# Engineering a nanobody against a DUF4325 domain-containing protein

The target was a DUF4325 domain-containing protein from Eubacteriales. Its binding site combined an exposed strand edge with neighbouring helices, where hydrophobic side chains lay among charged ones.

Target sequence: MSKIIDVAEVIGSPSALTQEQGEKIYSIITDSMSREEGVTLDFENVESMISPFLNTAIGQLYGSFSPEIISSYLHVENFPDAKQSTLKIVIDNAKKYYSNKERYTTTVKDVIG

Starting nanobody: EVQLVESGGGLVQPGGSLTLSCAASGFTESFDQMAWYRQAPGKKRELVAGVNIKGITAYMDSVKGRFTISRDNAKNSVYLQMNSLRAEDTAVYYCAAASDELLIVRYWGQGTLVTVSS

The predicted pose of the binder on its target:
């Protein structure tokens, strides 16, 4: 099934603060991508969030998938305007960090085989 | 002002085909991501298919093999070829787009109705 994920509902809180909460979201995203399914994260009910959560939930993806793959499967909606610069920093830093590593970009098609 | 306008919806019998089109206006460069969503009465909206600027596509499971998303970057257009249509495909279909690398869907069309009925 196509997935629109209520982020606050999945993490059980309107506050997205922790690495553990980020891992829950990360696991949903990677599970959907391994099936070649799109996923949309809905932030409507998230009232606060900080970079440790975003790094784990979204930034971590750039260690396993190319930016092009992520942009084909992952969509974000209702993201608070005040936090968009934080998301940009998370994504930019993740791209820089992981692009300097040897061998790790695995496409969704490679995972499925 | 960016606007997305869908077309191609209509009434079709089960097993039939339709092609949905979405044209953008007010935007001079290609979108990073374009997608089709749908919403049936009384149901949550679903992501049907997406395509990025490099042409990489993603589909929901129930439409794989039946639907094909494609885009024309020069026209800022996205298309959804729908084959082997079923009653459960009945929904309002929405075009959606993101204009940057933040993954955030920023633009939505007003929708086009697809009805699959005998």
């Amino acid at each position: 099934m196509s997935k629109i994920i209520d982020v606050a509902e999945v993490i059980g809180s309107p506050s997205a603060l922790t690495q553990e909460q980020g891992e829950k979201i990360y696991s949903i995203i990677t599970d959907s991508m391994s099936r070649e399914e799109g996923v949309t994260l809905d932030f409507e009910n998230v009232e606060s969030m900080i970079s440790p959560f975003l790094n784990t939930a979204i930034g971590q993806l750039y260690g396993s998938f190319s930016p092009e793959i992520i942009s084909s499967y992952l969509h974000v909606e209702n993201f608070p305007d005040a936090k968009q610069s934080t998301l940009k920093i998370v994504i930019d830093n993740a791209k820089k960090y992981y692009s300097n590593k040897e061998r790790y970009t695995t496409t969704v098609k490679d995972v499925i085989g | 002002e960016v606007q997305l306008v869908e077309s191609g919806g209509g009434l079709v019998q089960p097993g039939g085909s339709l092609t949905l089109s979405c044209a953008a206006s007010g935007f001079t460069e290609s979108f990073d991501q374009m997608a089709w969503y749908r919403q049936a009465p009384g149901k949550k909206r679903e992501l049907v298919a997406g395509v990025n600027i490099k042409g990489i596509t993603a589909y929901m499971d129930s439409v794989k093999g039946r639907f094909t998303i494609s885009r024309d970057n020069a026209k800022n257009s996205v298309y959804l070829q729908m084959n082997s249509l079923r009653a459960e495909d009945t929904a309002v279909y929405y075009c959606a787009a993101a204009s940057d690398e933040l993954l955030i869907v920023r633009y939505w069309g007003q929708g086009t109705l697809v009805t699959v009925s005998s």

Residues are numbered sequentially along each chain, without an antibody numbering scheme. All structures were models, and whether a mutation strengthened, weakened or maintained binding was decided by computation, not experiment.

Initially, the nanobody's third binding loop, CDR3, paired with the backbone of target Val76. CDR2 met the helix carrying target Glu68 and Ser72, while the framework touched target Ile4, Thr40 and Glu77. Each mutant was made from the template, meaning the best design so far.

## 1. V105Y

The CDR3 mutant V105Y came out behind the starting template in the prediction. Val105 had formed a backbone hydrogen bond with target Val76. Tyrosine may have been too bulky beside this pairing, but the mutant could not be placed reliably.

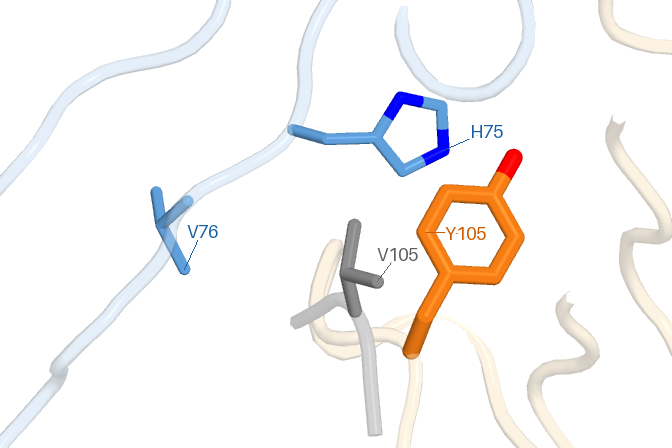
V105Y beside target His75 and Val76, with the old side chain gray, the new one orange and target residues blue. Dashes in these pictures mark polar contacts in a single prediction; the text goes by what most predictions agree on, which may be fewer bonds.

## 2. I56R, T57I, Y59R

Combining I56R, T57I and Y59R in CDR2 gave a far poorer predicted binder. Ile56 had rested against target Glu68 and Ser72, whereas the other two positions made little contact. Losing that packing possibly mattered, though no dependable model of the complex emerged.

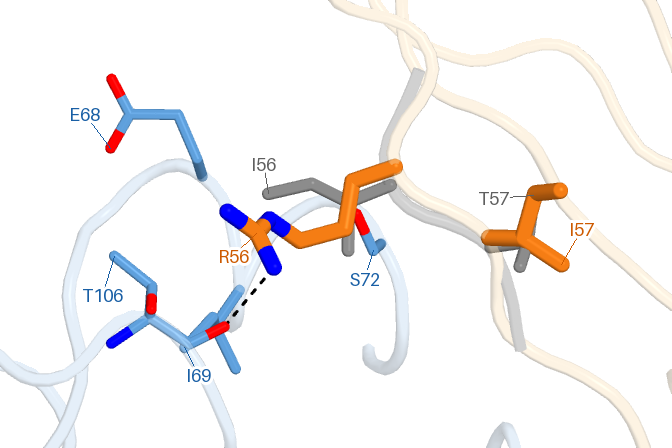
I56R and T57I with target Glu68, Ile69 and Ser72.

## 3. K54A, A58N, V105S

With K54A and A58N in CDR2 and V105S in CDR3, the prediction was about level, and the template stayed. The nanobody shifted: Ala54 only grazed target Glu68, residue 58 moved from target Tyr73 to Ser72, and residue 105 traded its backbone pairing for hydrogen bonds to target Gln84 and Lys88. New contacts apparently offset those lost.

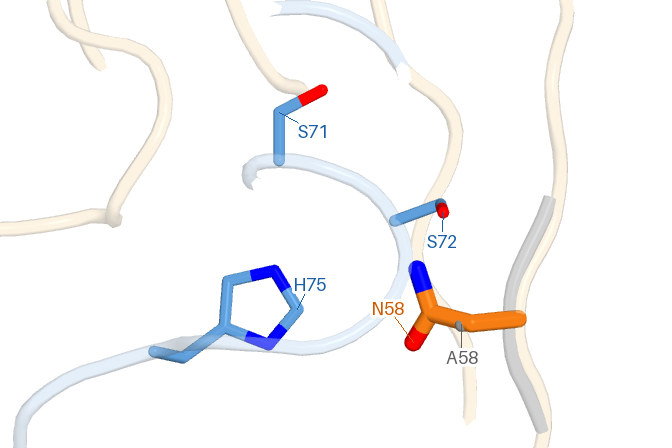
A58N near target Ser71, Ser72 and His75, with the old binder laid onto the new pose.

## 4. N52W, T57F, L102V

The mutant carrying N52W, T57F and L102V underperformed badly in silico. In CDR2, Asn52 had hydrogen-bonded to target Glu68 and Ser71; in CDR3, Leu102 had lain against target Leu87 and Lys88. Tryptophan cannot mimic a small amide, and valine reaches less far than leucine, but an uncertain pose left both explanations tentative.

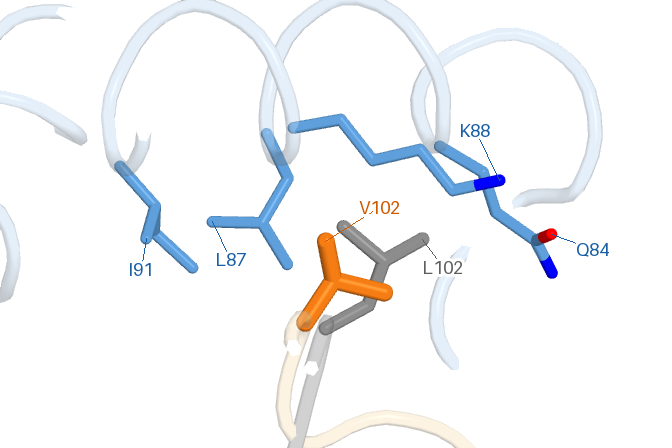
L102V with target Leu87, Lys88 and Ile91.

## 5. Y59R, E101D, V105L

Together, Y59R, E101D and V105L came out far ahead in the prediction and were carried forward. Leu105 kept the backbone bond to target Val76 and added packing against His75, while binder Leu103 gained packing on that same valine. Asp101 preserved the salt bridge to target Lys95 despite approaching the like-charged Asp92, and Arg59 remained peripheral. Closer packing along the strand was a plausible cause, although no mutation was tested alone.

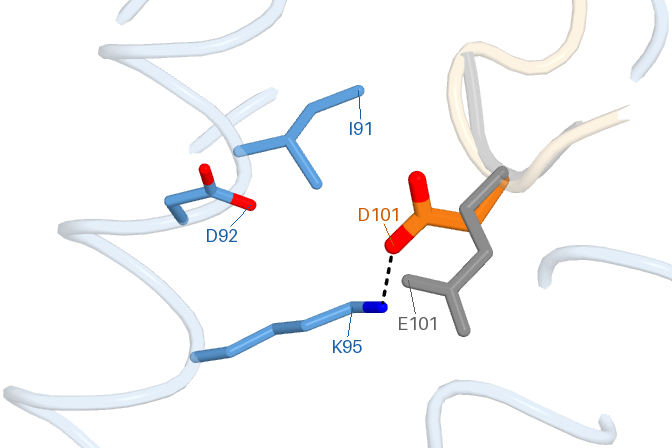
E101D with target Ile91, Asp92 and Lys95.

## 6. R59K, D101K, L105K

Introducing R59K, D101K and L105K produced a much poorer predicted binder than the new template. Its placement was unresolved. Lysine at 101 would replace attraction to target Lys95 with repulsion, and lysine at 105 would put a charge where leucine had covered target His75.

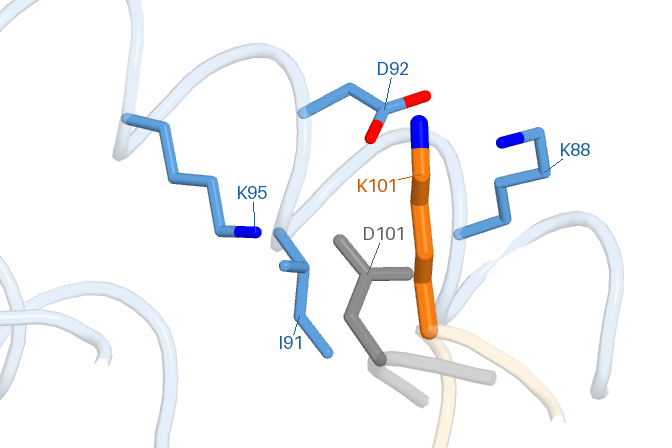
D101K near target Asp92 and Lys95, with the mutant laid onto the template's pose.

## 7. A35T, D101Q, L102Q

A35T in CDR1, joined by D101Q and L102Q, fell far behind in the prediction. Ala35 had only brushed target His75. The glutamines removed the charge that paired with target Lys95 and the hydrophobic group against Leu87, both possible costs, though the modelled complex was too uncertain to tell.

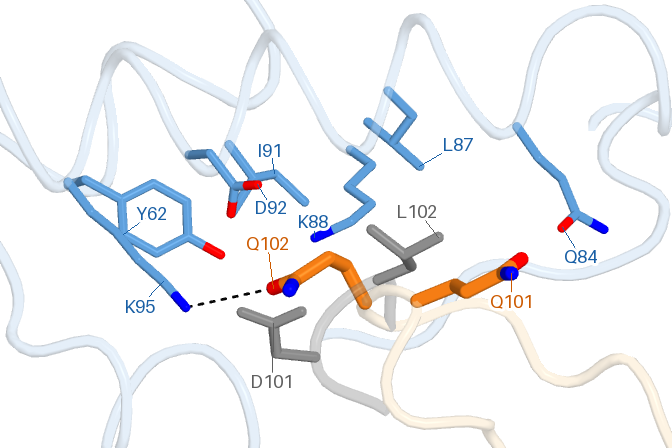
D101Q and L102Q with target Leu87, Lys88 and Lys95.

## 8. L103F

The CDR3 mutant L103F greatly outperformed the template in silico and replaced it. Leucine had touched target Ile70, Leu74 and Val76. Phenylalanine retained these contacts and the backbone bond to Val76, and also reached target Ser71, His75 and Ile91. The gain belonged to this mutation alone, probably because the broad ring filled the hydrophobic space between strand and helices more completely.

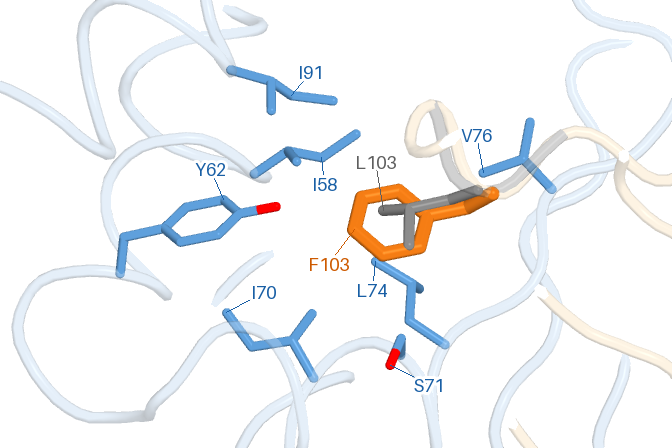
L103F among target Ile70, Leu74, Val76 and Ile91.

## 9. K54L, L102F, R106S

K54L, L102F and R106S made a far poorer predicted binder. Leu54 still touched target Glu68 but could not form lysine's salt bridge, and Ser106 in CDR3 lost the hydrogen bond to target Gln84. Phe102 left target Leu87 for Ile91 and Asp92. The new packing seemingly failed to repay the lost interactions.

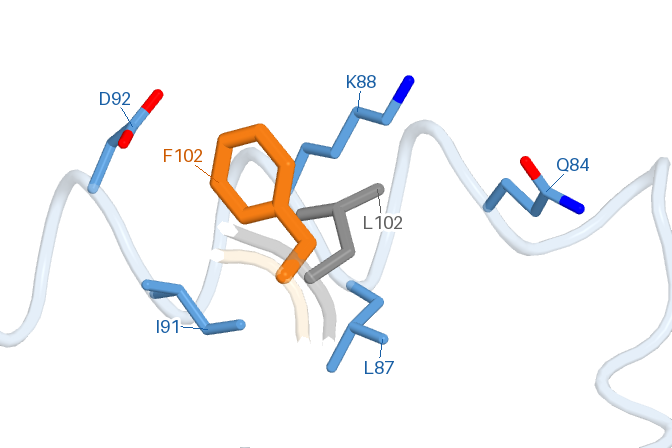
L102F with target Leu87, Lys88, Ile91 and Asp92.

## 10. A58S, R59Y, S99D

The combination of A58S, R59Y and S99D came out ahead in the prediction and became the template. Ser58 stayed against target Tyr73 and added a hydrogen bond to the backbone of Ser72, while framework Asp61 gained one to target Glu37. The restored Tyr59 remained peripheral, and Asp99 in CDR3 made no stable contact. The added bonds may explain the shared gain.

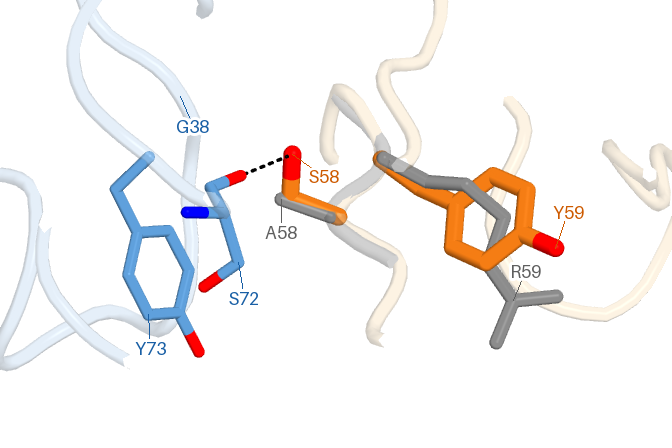
A58S and R59Y with target Gly38, Ser72 and Tyr73.

## 11. N52Y

On its own, N52Y underperformed severely in silico. Tyrosine lay against target Glu68, Ser71 and Ser72 but lost asparagine's hydrogen bonds to Ser71 and the Glu68 backbone. The bonds just gained by binder Ser58 and Asp61 also vanished. This position appeared to need a compact polar group that let CDR2 sit close.

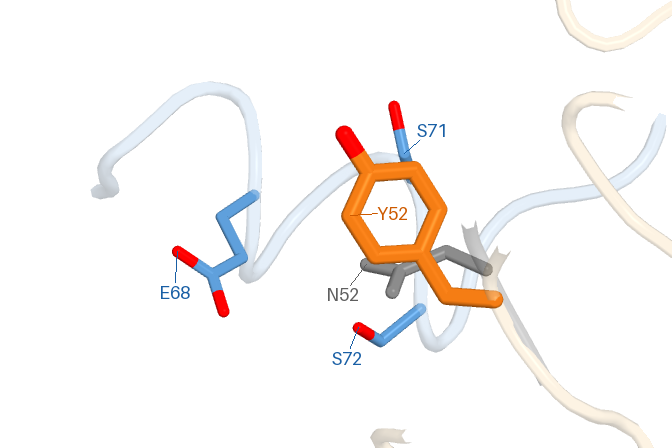
N52Y with target Glu68, Ser71 and Ser72.

## 12. Y59D, F103N, L105V

The prediction put the mutant with Y59D, F103N and L105V far behind. Asn103 hydrogen-bonded to the target backbone at Ser71 and Leu74 but gave up most of the ring's packing. The nanobody shifted, its pairing with target Val76 disappeared, and neither Asp59 nor Val105 held a contact. Polar bonds seemed a poor substitute for hydrophobic burial.

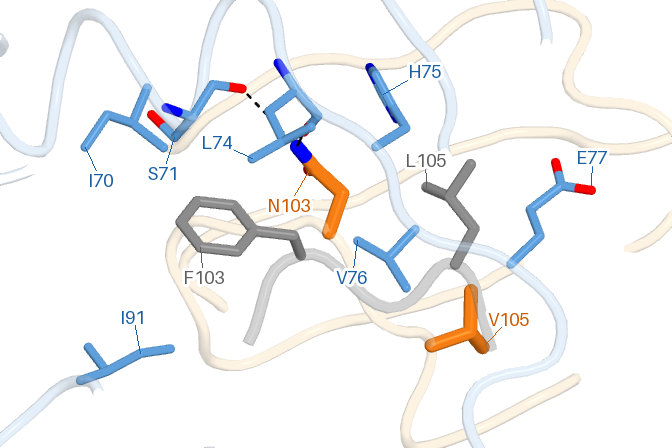
F103N and L105V with target Ser71, Leu74, His75 and Val76.

## 13. S30V, K54R, S58N

S30V, K54R and S58N roughly tied with the template in silico and were not retained. Val30 in CDR1 stayed out of contact, Arg54 formed a salt bridge with target Glu68, and Asn58 preserved the bond to target Ser72. Both CDR2 replacements conserved the existing chemistry, which may explain the tolerance.

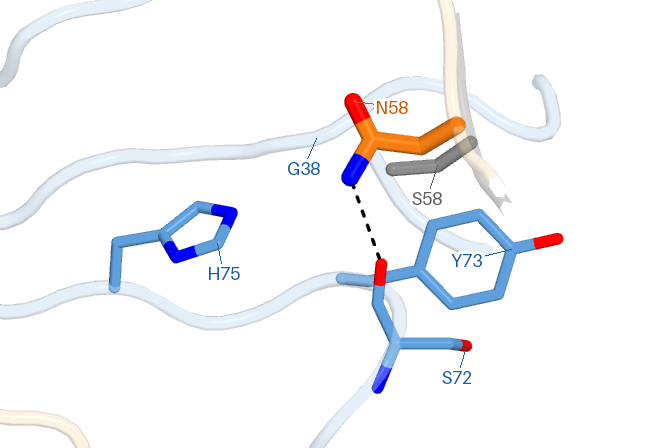
S58N with target Gly38, Ser72 and Tyr73.

## 14. N52Q, S58Y, R106N

N52Q, S58Y and R106N yielded a much poorer predicted binder. The original residues had all made hydrogen bonds, with partners including target Ser71, Ser72 and Gln84, respectively. Such bonds depend on reach, so polar replacements of different length may have missed them, although no trustworthy pose was found.

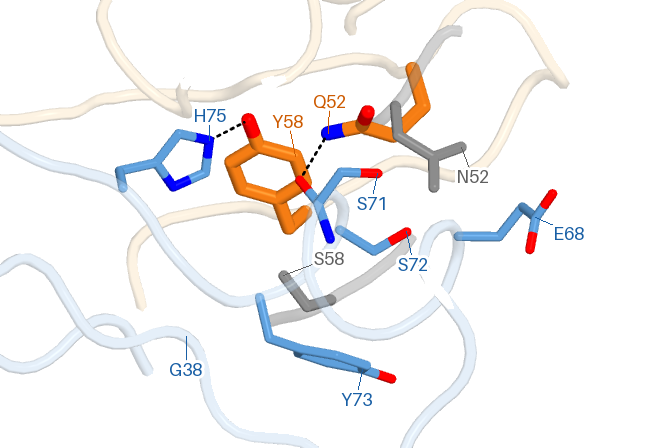
N52Q and S58Y with target Glu68, Ser71, Ser72 and Tyr73.

## 15. L105I

L105I left predicted binding essentially unchanged, so the template kept leucine. Isoleucine maintained both the packing on target His75 and the backbone bond to Val76, although framework Trp108 lost contact with target Glu77. Either isomer apparently offered enough hydrophobic surface.

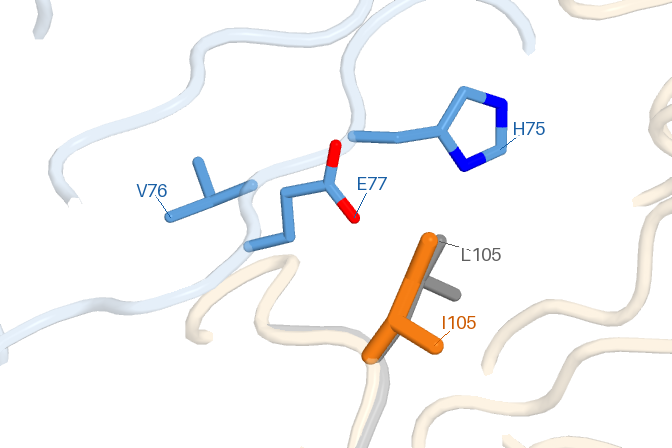
L105I with target His75, Val76 and Glu77.

## 16. K54Q, F103N, R106Y

With K54Q, F103N and R106Y, the nanobody underperformed heavily in silico. Its orientation on the target was uncertain. Losing the Phe103 ring was a likely contributor, but the charge beside target Glu68 and the arginine bonded to target Gln84 were removed as well.

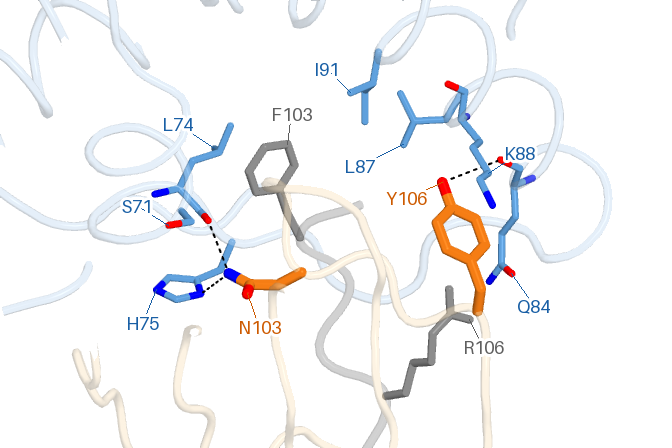
F103N and R106Y with target Leu74, Gln84 and Ile91.

## 17. I56K, S58F, L102Q

The mutant bearing I56K, S58F and L102Q came out behind in the prediction. Lys56 lost contact with target Glu68 despite their opposite charges. Phe58 touched more of the target but forfeited the hydrogen bond to its Ser72, and Gln102 exchanged target Leu87 for Ile91. Broader contact apparently did not compensate.

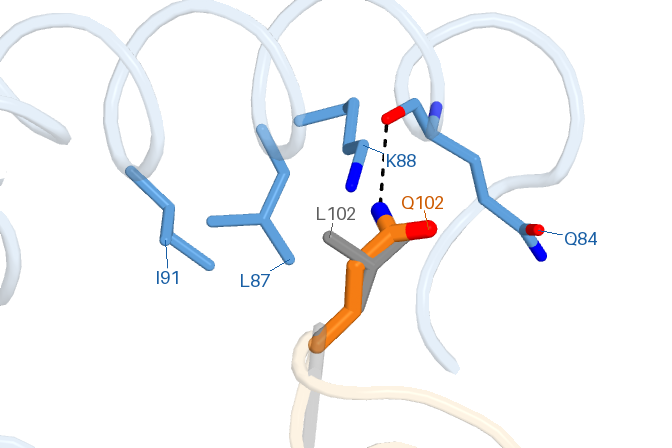
L102Q with target Leu87, Lys88 and Ile91.

## 18. L102F, I104T, R106L

Changing CDR3 through L102F, I104T and R106L gave a far poorer predicted binder. Ile104 had nestled against target Val76, Phe79 and Gln84. Threonine would offer less hydrophobic surface there, and Leu106 could not replace arginine's hydrogen bond, but without a reliable pose these remained inferences.

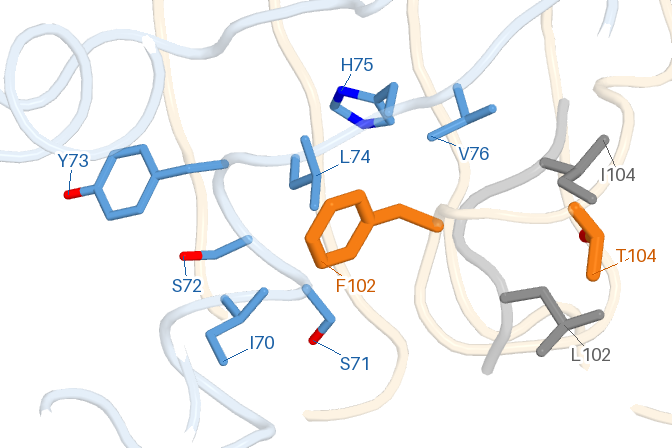
I104T and L102F with target Leu74, His75 and Val76, the mutant laid onto the template's pose.

## 19. A35Q, K54Y, I104Q

A35Q, K54Y and I104Q left the mutant far behind in the prediction. Gln35 and Gln104 formed hydrogen bonds to target His75 and Gln84, respectively, and Tyr54 still touched target Glu68. However, residue 104 no longer packed against target Val76 and Phe79, a loss that may have outweighed the new bonds.

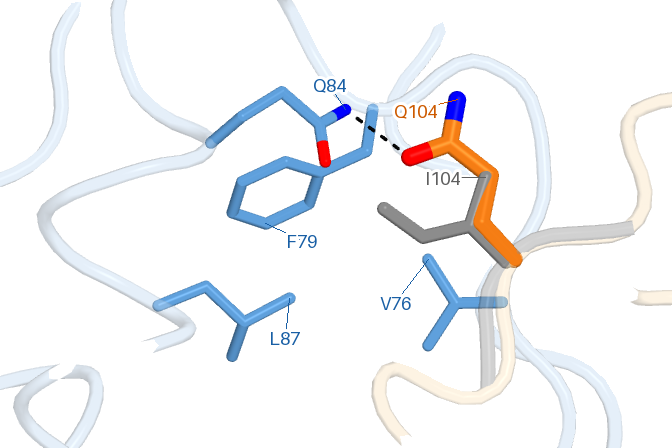
I104Q with target Val76, Phe79 and Gln84.

## The final design and what the target wants

The best design was mutant 10, a far better predicted binder than the starting nanobody, with a confidently modelled interface. It carried A58S, S99D, E101D, L103F and V105L.

Final sequence: EVQLVESGGGLVQPGGSLTLSCAASGFTESFDQMAWYRQAPGKKRELVAGVNIKGITSYMDSVKGRFTISRDNAKNSVYLQMNSLRAEDTAVYYCAAADDDLFILRYWGQGTLVTVSS

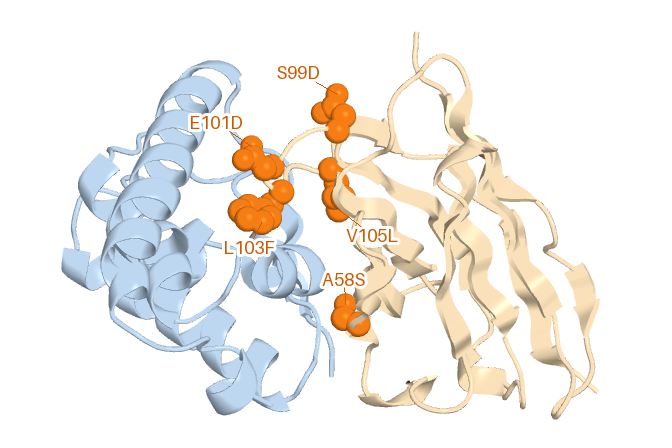
The final complex, with the target pale blue, the binder pale orange and side chains that differ from the start as orange spheres.

The predictions favored a hydrophobic CDR3 paired with the backbone of target Val76. The clearest evidence supported phenylalanine at binder position 103, with leucine or isoleucine at 105 against target His75. Combined mutations suggested, less directly, keeping binder Leu102 and Ile104 for packing, an acidic residue at 101 for target Lys95, and Arg106 for target Gln84.

In CDR2, they favored asparagine at 52 and, more tentatively, a small hydrogen-bonding residue at 58, isoleucine at 56, and lysine or arginine at 54 beside target Glu68. Binder Gln33 and the framework contacts also supported the interface but were never varied.

The predictions argued against tyrosine at 52 or 105, and against combinations that put polar side chains at 102 to 104, even where these made new hydrogen bonds.